Student: The target is a bacterial SWIM-type domain-containing protein.

Target sequence: MDLPIVVSMNPMLYTDRSGQKWAVSGEHWVEVPDALTLDEVGKYMIVEQRETPAVSRDVRSWQVQGSKGNTYTVTDNGGTWTCTCPGFGWRRKCKHVEAQKNESR

Starting minibinder sequence: QYYYMSPALRRLAHSYIKMLMKHAGETIPDSEDGIFLDEVRDGDDEKNGIVLELKIYFNFYNEDGELEEYYLYMYFDEDGMVVQLKLEEA

Computed backbone of the complex, before any changes:
Amino acid sequence: MDLPIVVSMNPMLYTDRSGQKWAVSGEHWVEVPDALTLDEVGKYMIVEQRETPAVSRDVRSWQVQGSKGNTYTVTDNGGTWTCTCPGFGWRRKCKHVEAQKNESR
Amino acid sequence: QYYYMSPALRRLAHSYIKMLMKHAGETIPDSEDGIFLDEVRDGDDEKNGIVLELKIYFNFYNEDGELEEYYLYMYFDEDGMVVQLKLEEA
């Protein structure tokens, strides 16, 4: 296996029931050392680059950068605020929306 | 005893459970029943950027009809992205 492999989803680390650590992205599973940290995962997996989708002109939108260099889109559509970050998907609120609301006041 | 688990979090946890258990060779029911949020902890692993840890209990009956019980740990960064998982027998 030629490392690092190119993947389409941000990798995460997983420790299974036996204590074996893995780097996981979608259907890709690579065994990694127990001591591997998240900032070292690039030795095993590299995320392919993608262009950010064009922003609709009928709403206000901002590009914000996540802690890993990912770019997310905060949108205000008539007072309905959303974000493309994973946290907003689960909580329906996030720090990116709150920060942008404060800046817009 | 258990924390509230939003429908979105329940679906996310269930999808990870299915993925991890499939990799381990187990068949998990499609039902989201039996998944409970046991602990919520602030993350203290700044080196890895972890700001939140969820400890999720789940169970299922295996092919032999025996109850299996596990904890899924989900670790989140400041963006709310799951960046680490751990599976542990309860």

Tutor: Every structure and binding effect we discuss is a computed prediction, not a measurement.

Student: With L12T/H23L, would the binder hold the target more firmly?

Tutor: No, much less firmly, by prediction. In the parent, our best design so far, L12 rests against target W90 and H23 against target W22 and W29. The variant has no reliable placement. Disturbed tryptophan packing could be responsible at either site.

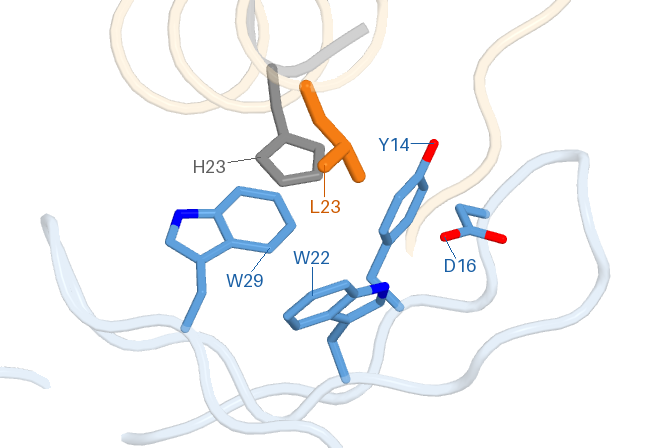
H23L is shown near target Y14, D16, W22 and W29, with the old side chain gray, the new one orange and target residues blue. Each close-up shows one of several predicted models, with close polar atoms joined by dashes; the text counts only contacts that most of the models share.

Student: Is L52H/L85K likely to reinforce the interaction?

Tutor: No, the prediction is a severely undermined interaction, with no clear binding arrangement. Binder L52 only grazes target R91, but L85 contacts target M12 and Y14 and forms backbone hydrogen bonds with target L13 and T15. A charge probably suits that greasy spot poorly.

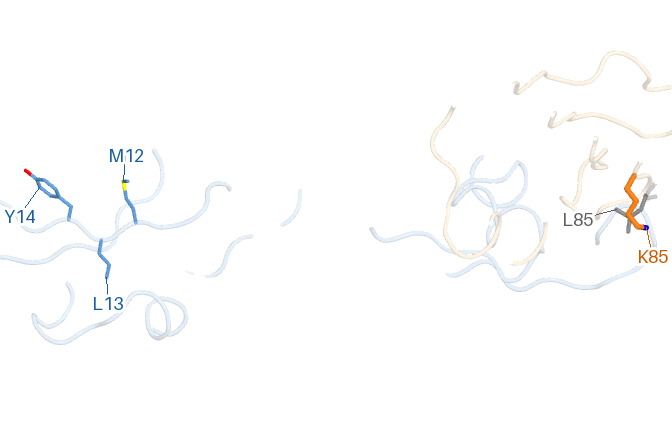
L85K is shown with target M12, L13 and Y14.

Student: Would an A8I/E89D variant lose grip?

Tutor: No, its predicted grip tightens, and it becomes the parent. On the binder's first helix, I8 meets target W90 as alanine does, but offers more nonpolar surface. On its fourth strand, D89 turns a glancing contact with target R17 into a salt bridge, while binder Y70 loses its hydrogen bond to that arginine. Either mutation could supply the gain.

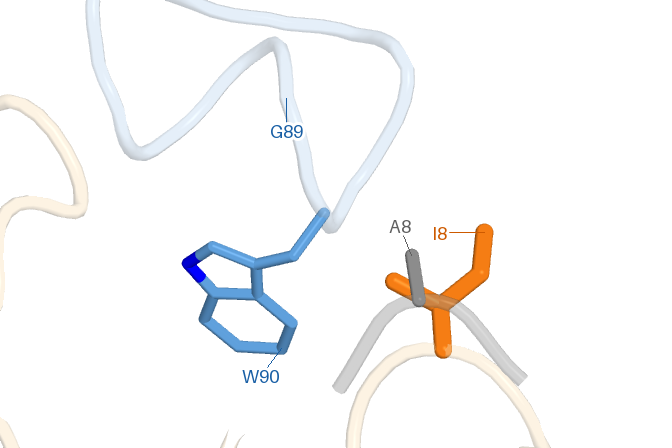
A8I is shown with target G89 and W90.

Student: Does L85I/K86L reduce affinity?

Tutor: Yes, predicted affinity falls sharply, and no dependable complex emerges. Both positions lie on the fourth strand, which pairs with the target, and the parent's K86 touches target T15. The mutations may upset that pairing.

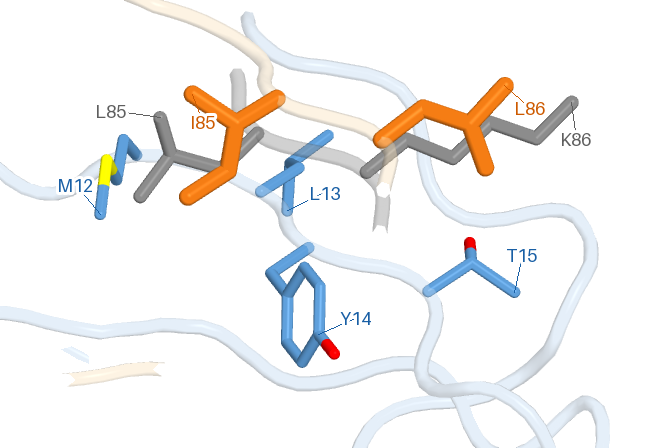
L85I/K86L is shown with target M12, L13, Y14 and T15.

Student: Does Y16F/L20E make a weaker binder?

Tutor: Yes, far weaker in the prediction, with no settled position. The parent's first helix sets Y16 against target M12, and L20 against target Y14 and W29. Burying glutamate beside those rings is plausibly costly, though the lost hydroxyl may matter too.

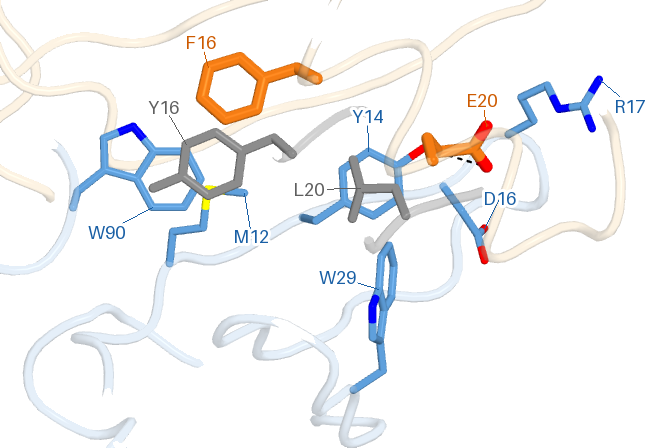
Y16F/L20E is shown with target residues including M12, Y14 and W29.

Student: What affinity change is expected for G80S?

Tutor: None to speak of is predicted, so the parent stays. This loop position loses its backbone hydrogen bond to target W90, and binder E78 loses its salt bridge to target K95. Neither seems essential.

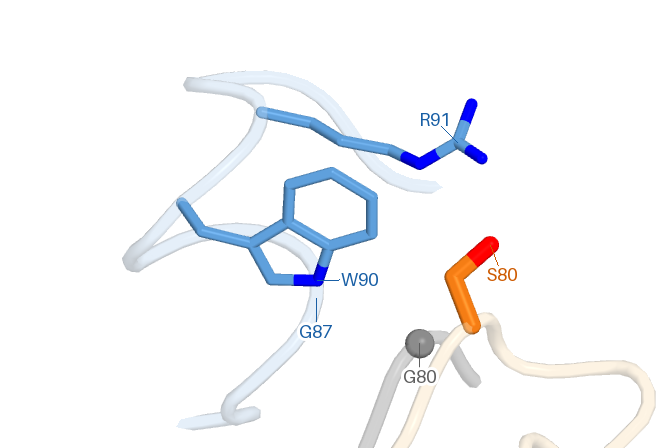
G80S is shown with target G87, W90 and R91.

Student: Would N48T/Y70F/L85I give a firmer hold?

Tutor: No, the computed hold is much less firm. Binder N48, in a loop, touches target L38 and hydrogen-bonds to its backbone, whereas T48 hardly reaches it. Binder F70 still meets target R17, and I85 keeps leucine's contacts. The lost loop bond may contribute, but this round cannot separate the three mutations.

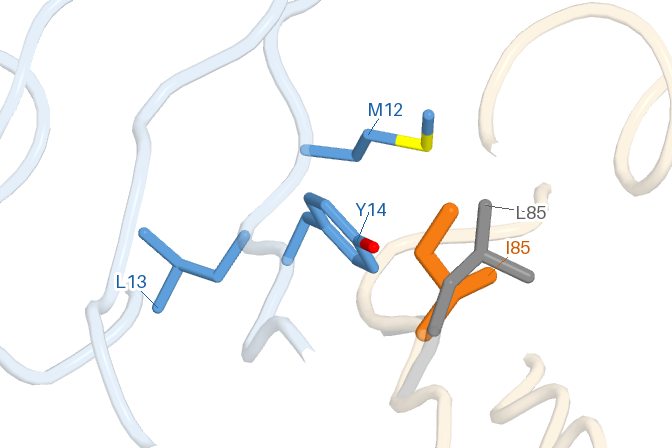
L85I is shown with target M12, L13 and Y14.

Student: Is L20Y/H23A likely to strengthen the interaction?

Tutor: No, it is predicted to undermine it greatly. Binder Y20 keeps leucine's partners and adds target V24, but A23 gives up target W22, and binder M19 loses target V24 and W29. A bulky ring beside a shortened side chain may spoil the helix's fit.

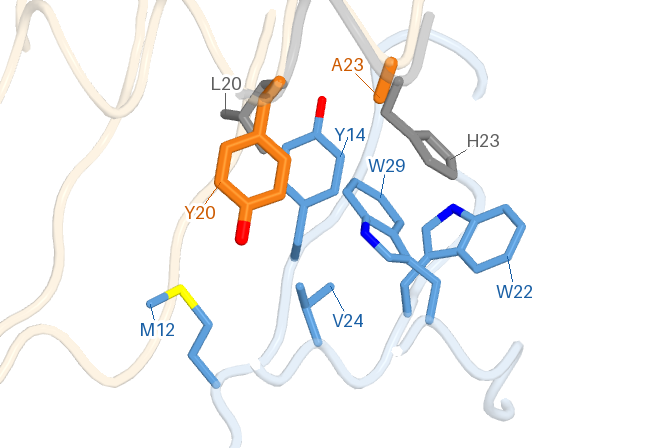
L20Y/H23A is shown with target M12, Y14, W22, V24 and W29.

Student: Would L20I loosen the grip?

Tutor: No, the modelled grip stays about the same, and the parent is retained. Binder I20 keeps target Y14 but loses W29, suggesting this position need not reach both rings.

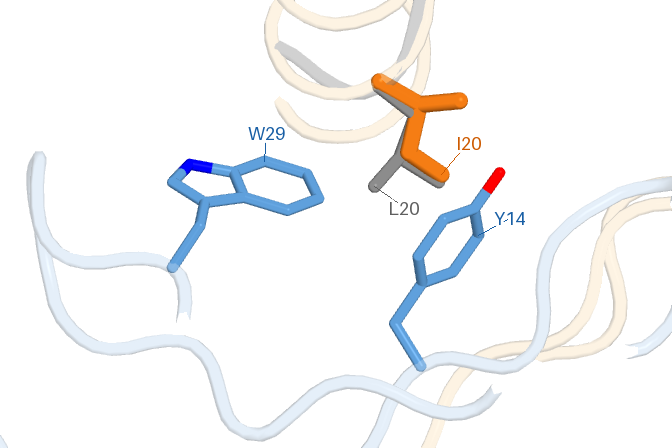
L20I is shown with target Y14 and W29, the old binder overlaid on the new pose.

Student: Does L9I/L85V lower affinity?

Tutor: Yes, it lowers computed affinity. Binder L9, on the first helix, leans on target W90, while I9 makes no lasting contact. Binder V85 retains leucine's partners and backbone bonds. The cost could lie in the lost packing or in valine's shorter shape.

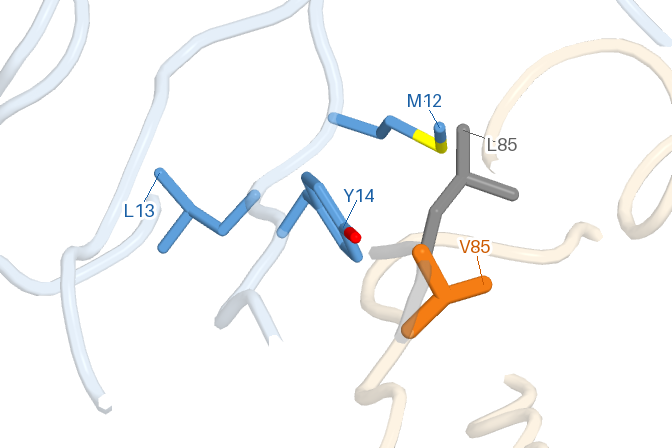
L85V is shown with target M12, L13 and Y14.

Student: Does L20Q/F76H weaken the binder?

Tutor: Yes, it is predicted to be far weaker, without a trustworthy bound structure. The parent's L20 contacts target Y14 and W29, and its third-strand F76 contacts target W90. More polar replacements probably suit these aromatic surfaces less well.

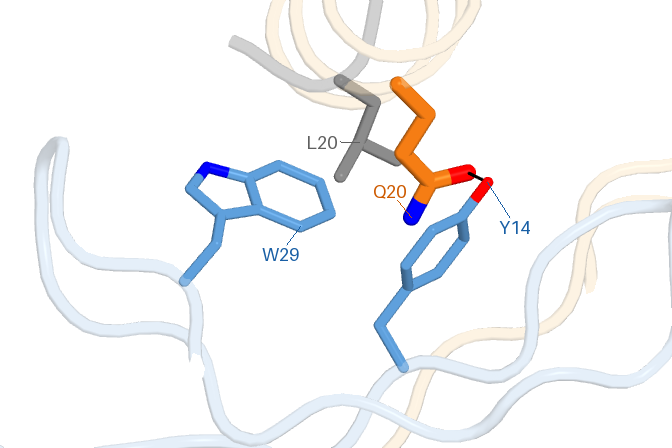
L20Q is shown with target Y14 and W29.

Student: What is the expected affinity change for L20I/H23K/K86I?

Tutor: Essentially none is predicted, so these are not kept. Binder I20 again touches only target Y14, and I86 preserves the contact with target T15. Binder K23 meets target W22 and W29 as histidine does, perhaps because a long, positively charged side chain suits aromatic faces.

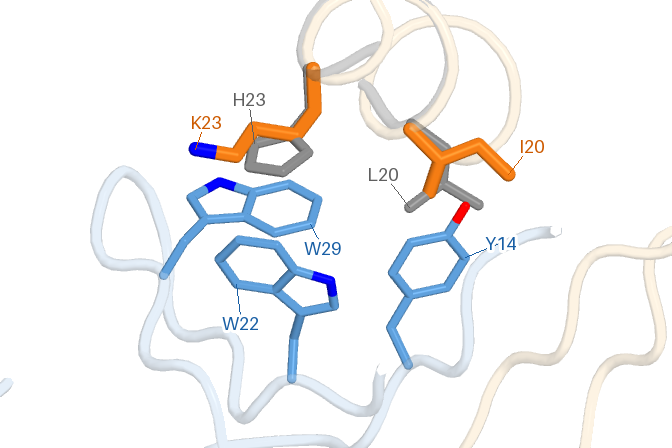
L20I/H23K is shown with target Y14, W22 and W29.

Student: With I8E/L20V/G43M, would the binder hold on more firmly?

Tutor: Yes, more firmly by prediction, and this becomes the parent. Binder E8 loses target W90, V20 keeps target Y14 but not W29, and loop position 43 has no stable contact before or after. Elsewhere, binder K47 gains a backbone hydrogen bond with target D39, and both K47 and N48 settle against target T37. That loop may explain the gain, but no single mutation can be credited.

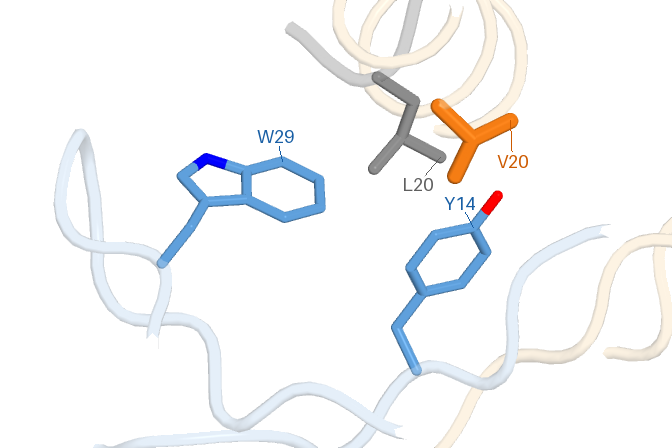
L20V is shown with target Y14 and W29.

Student: Is L87E likely to reinforce binding?

Tutor: No, it is predicted to undermine it. Binder L87, on the fourth strand, lies against target Y14 and R17. Glutamate keeps the backbone bond to target T15, hydrogen-bonds to Y14 and forms a salt bridge with R17, while binder D89 loses its own bridge there. The new polar contacts apparently fail to repay that loss and the missing nonpolar packing.

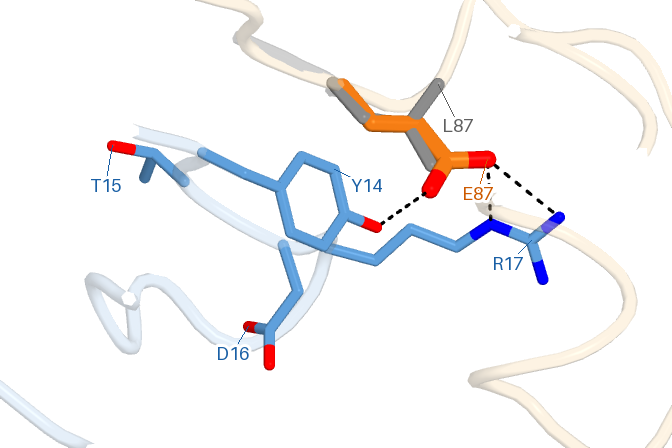
L87E is shown with target Y14, T15, D16 and R17.

Student: Would a V82M/L85V variant lose grip?

Tutor: Yes, its predicted grip loosens greatly. Binder loop position 82 still touches target M12, and V85 keeps leucine's contacts while adding target Y14. The contacts do not explain the drop.

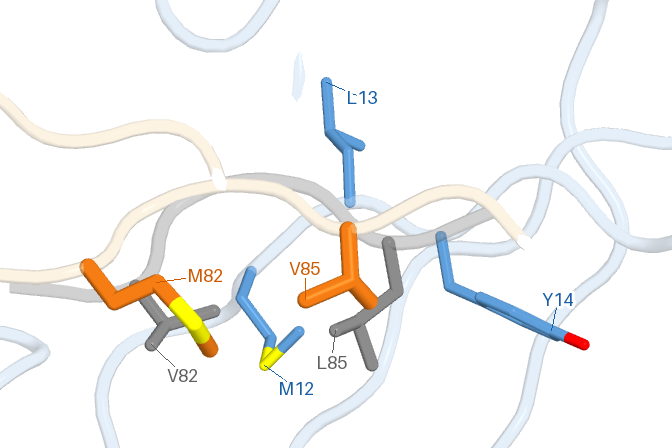
V82M/L85V is shown with target M12, L13 and Y14.

Student: Does M19I/M81K reduce affinity?

Tutor: No, computed affinity is about level, and the parent stays. Although the binder shifts, its helix residue 19 still meets target W29, and loop position 81 has no consistent contact with either side chain.

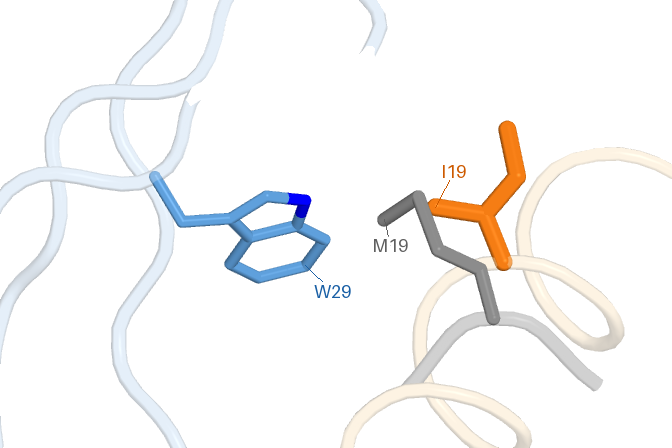
M19I is shown with target W29.

Student: Does M21F make this a weaker binder?

Tutor: No, a stronger one in the prediction, and it is kept. Neither side chain at this first-helix position steadily touches the target, but binder E26 gains a salt bridge to target R17. The effect may be indirect, through packing within the binder.

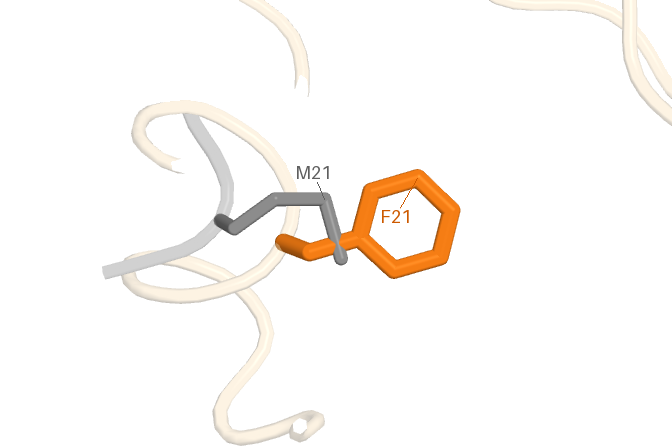
M21F is shown with no target residue close enough to draw.

Student: Which design is best overall?

Tutor: The one carrying A8E/L20V/M21F/G43M/E89D, predicted to bind far better than the start.

Final sequence: QYYYMSPELRRLAHSYIKMVFKHAGETIPDSEDGIFLDEVRDMDDEKNGIVLELKIYFNFYNEDGELEEYYLYMYFDEDGMVVQLKLEDA

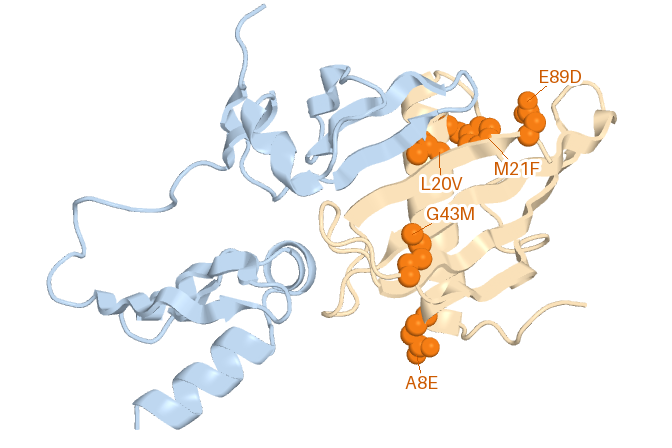
The final complex is shown with the target pale blue, the binder pale orange and side chains that differ from the start as orange spheres.

Student: What does this target want from a binder?

Tutor: The predictions favor a binder strand whose V83, L85 and L87 pair their backbones with target L13 and T15. Leucine looks best at 85: every variant with lysine, isoleucine or valine there fares worse, though each carries other mutations. At 87, leucine beats glutamate.

On the binder's first helix, they favor a modest nonpolar side chain at 20, such as leucine, isoleucine or valine, against target Y14. Methionine or isoleucine at 19 suits target W29, and histidine or lysine at 23 covers target W22 and W29. Glutamate, glutamine or tyrosine at 20, and leucine or alanine at 23, look best avoided, on evidence from paired mutations.

Around that core, the favored design places its acidic E26 and D89 by target R17, and its K47 and N48 along target T37 to D39, with hydrogen bonds to the backbone. Phenylalanine at binder position 21 appears to support the interface without joining it.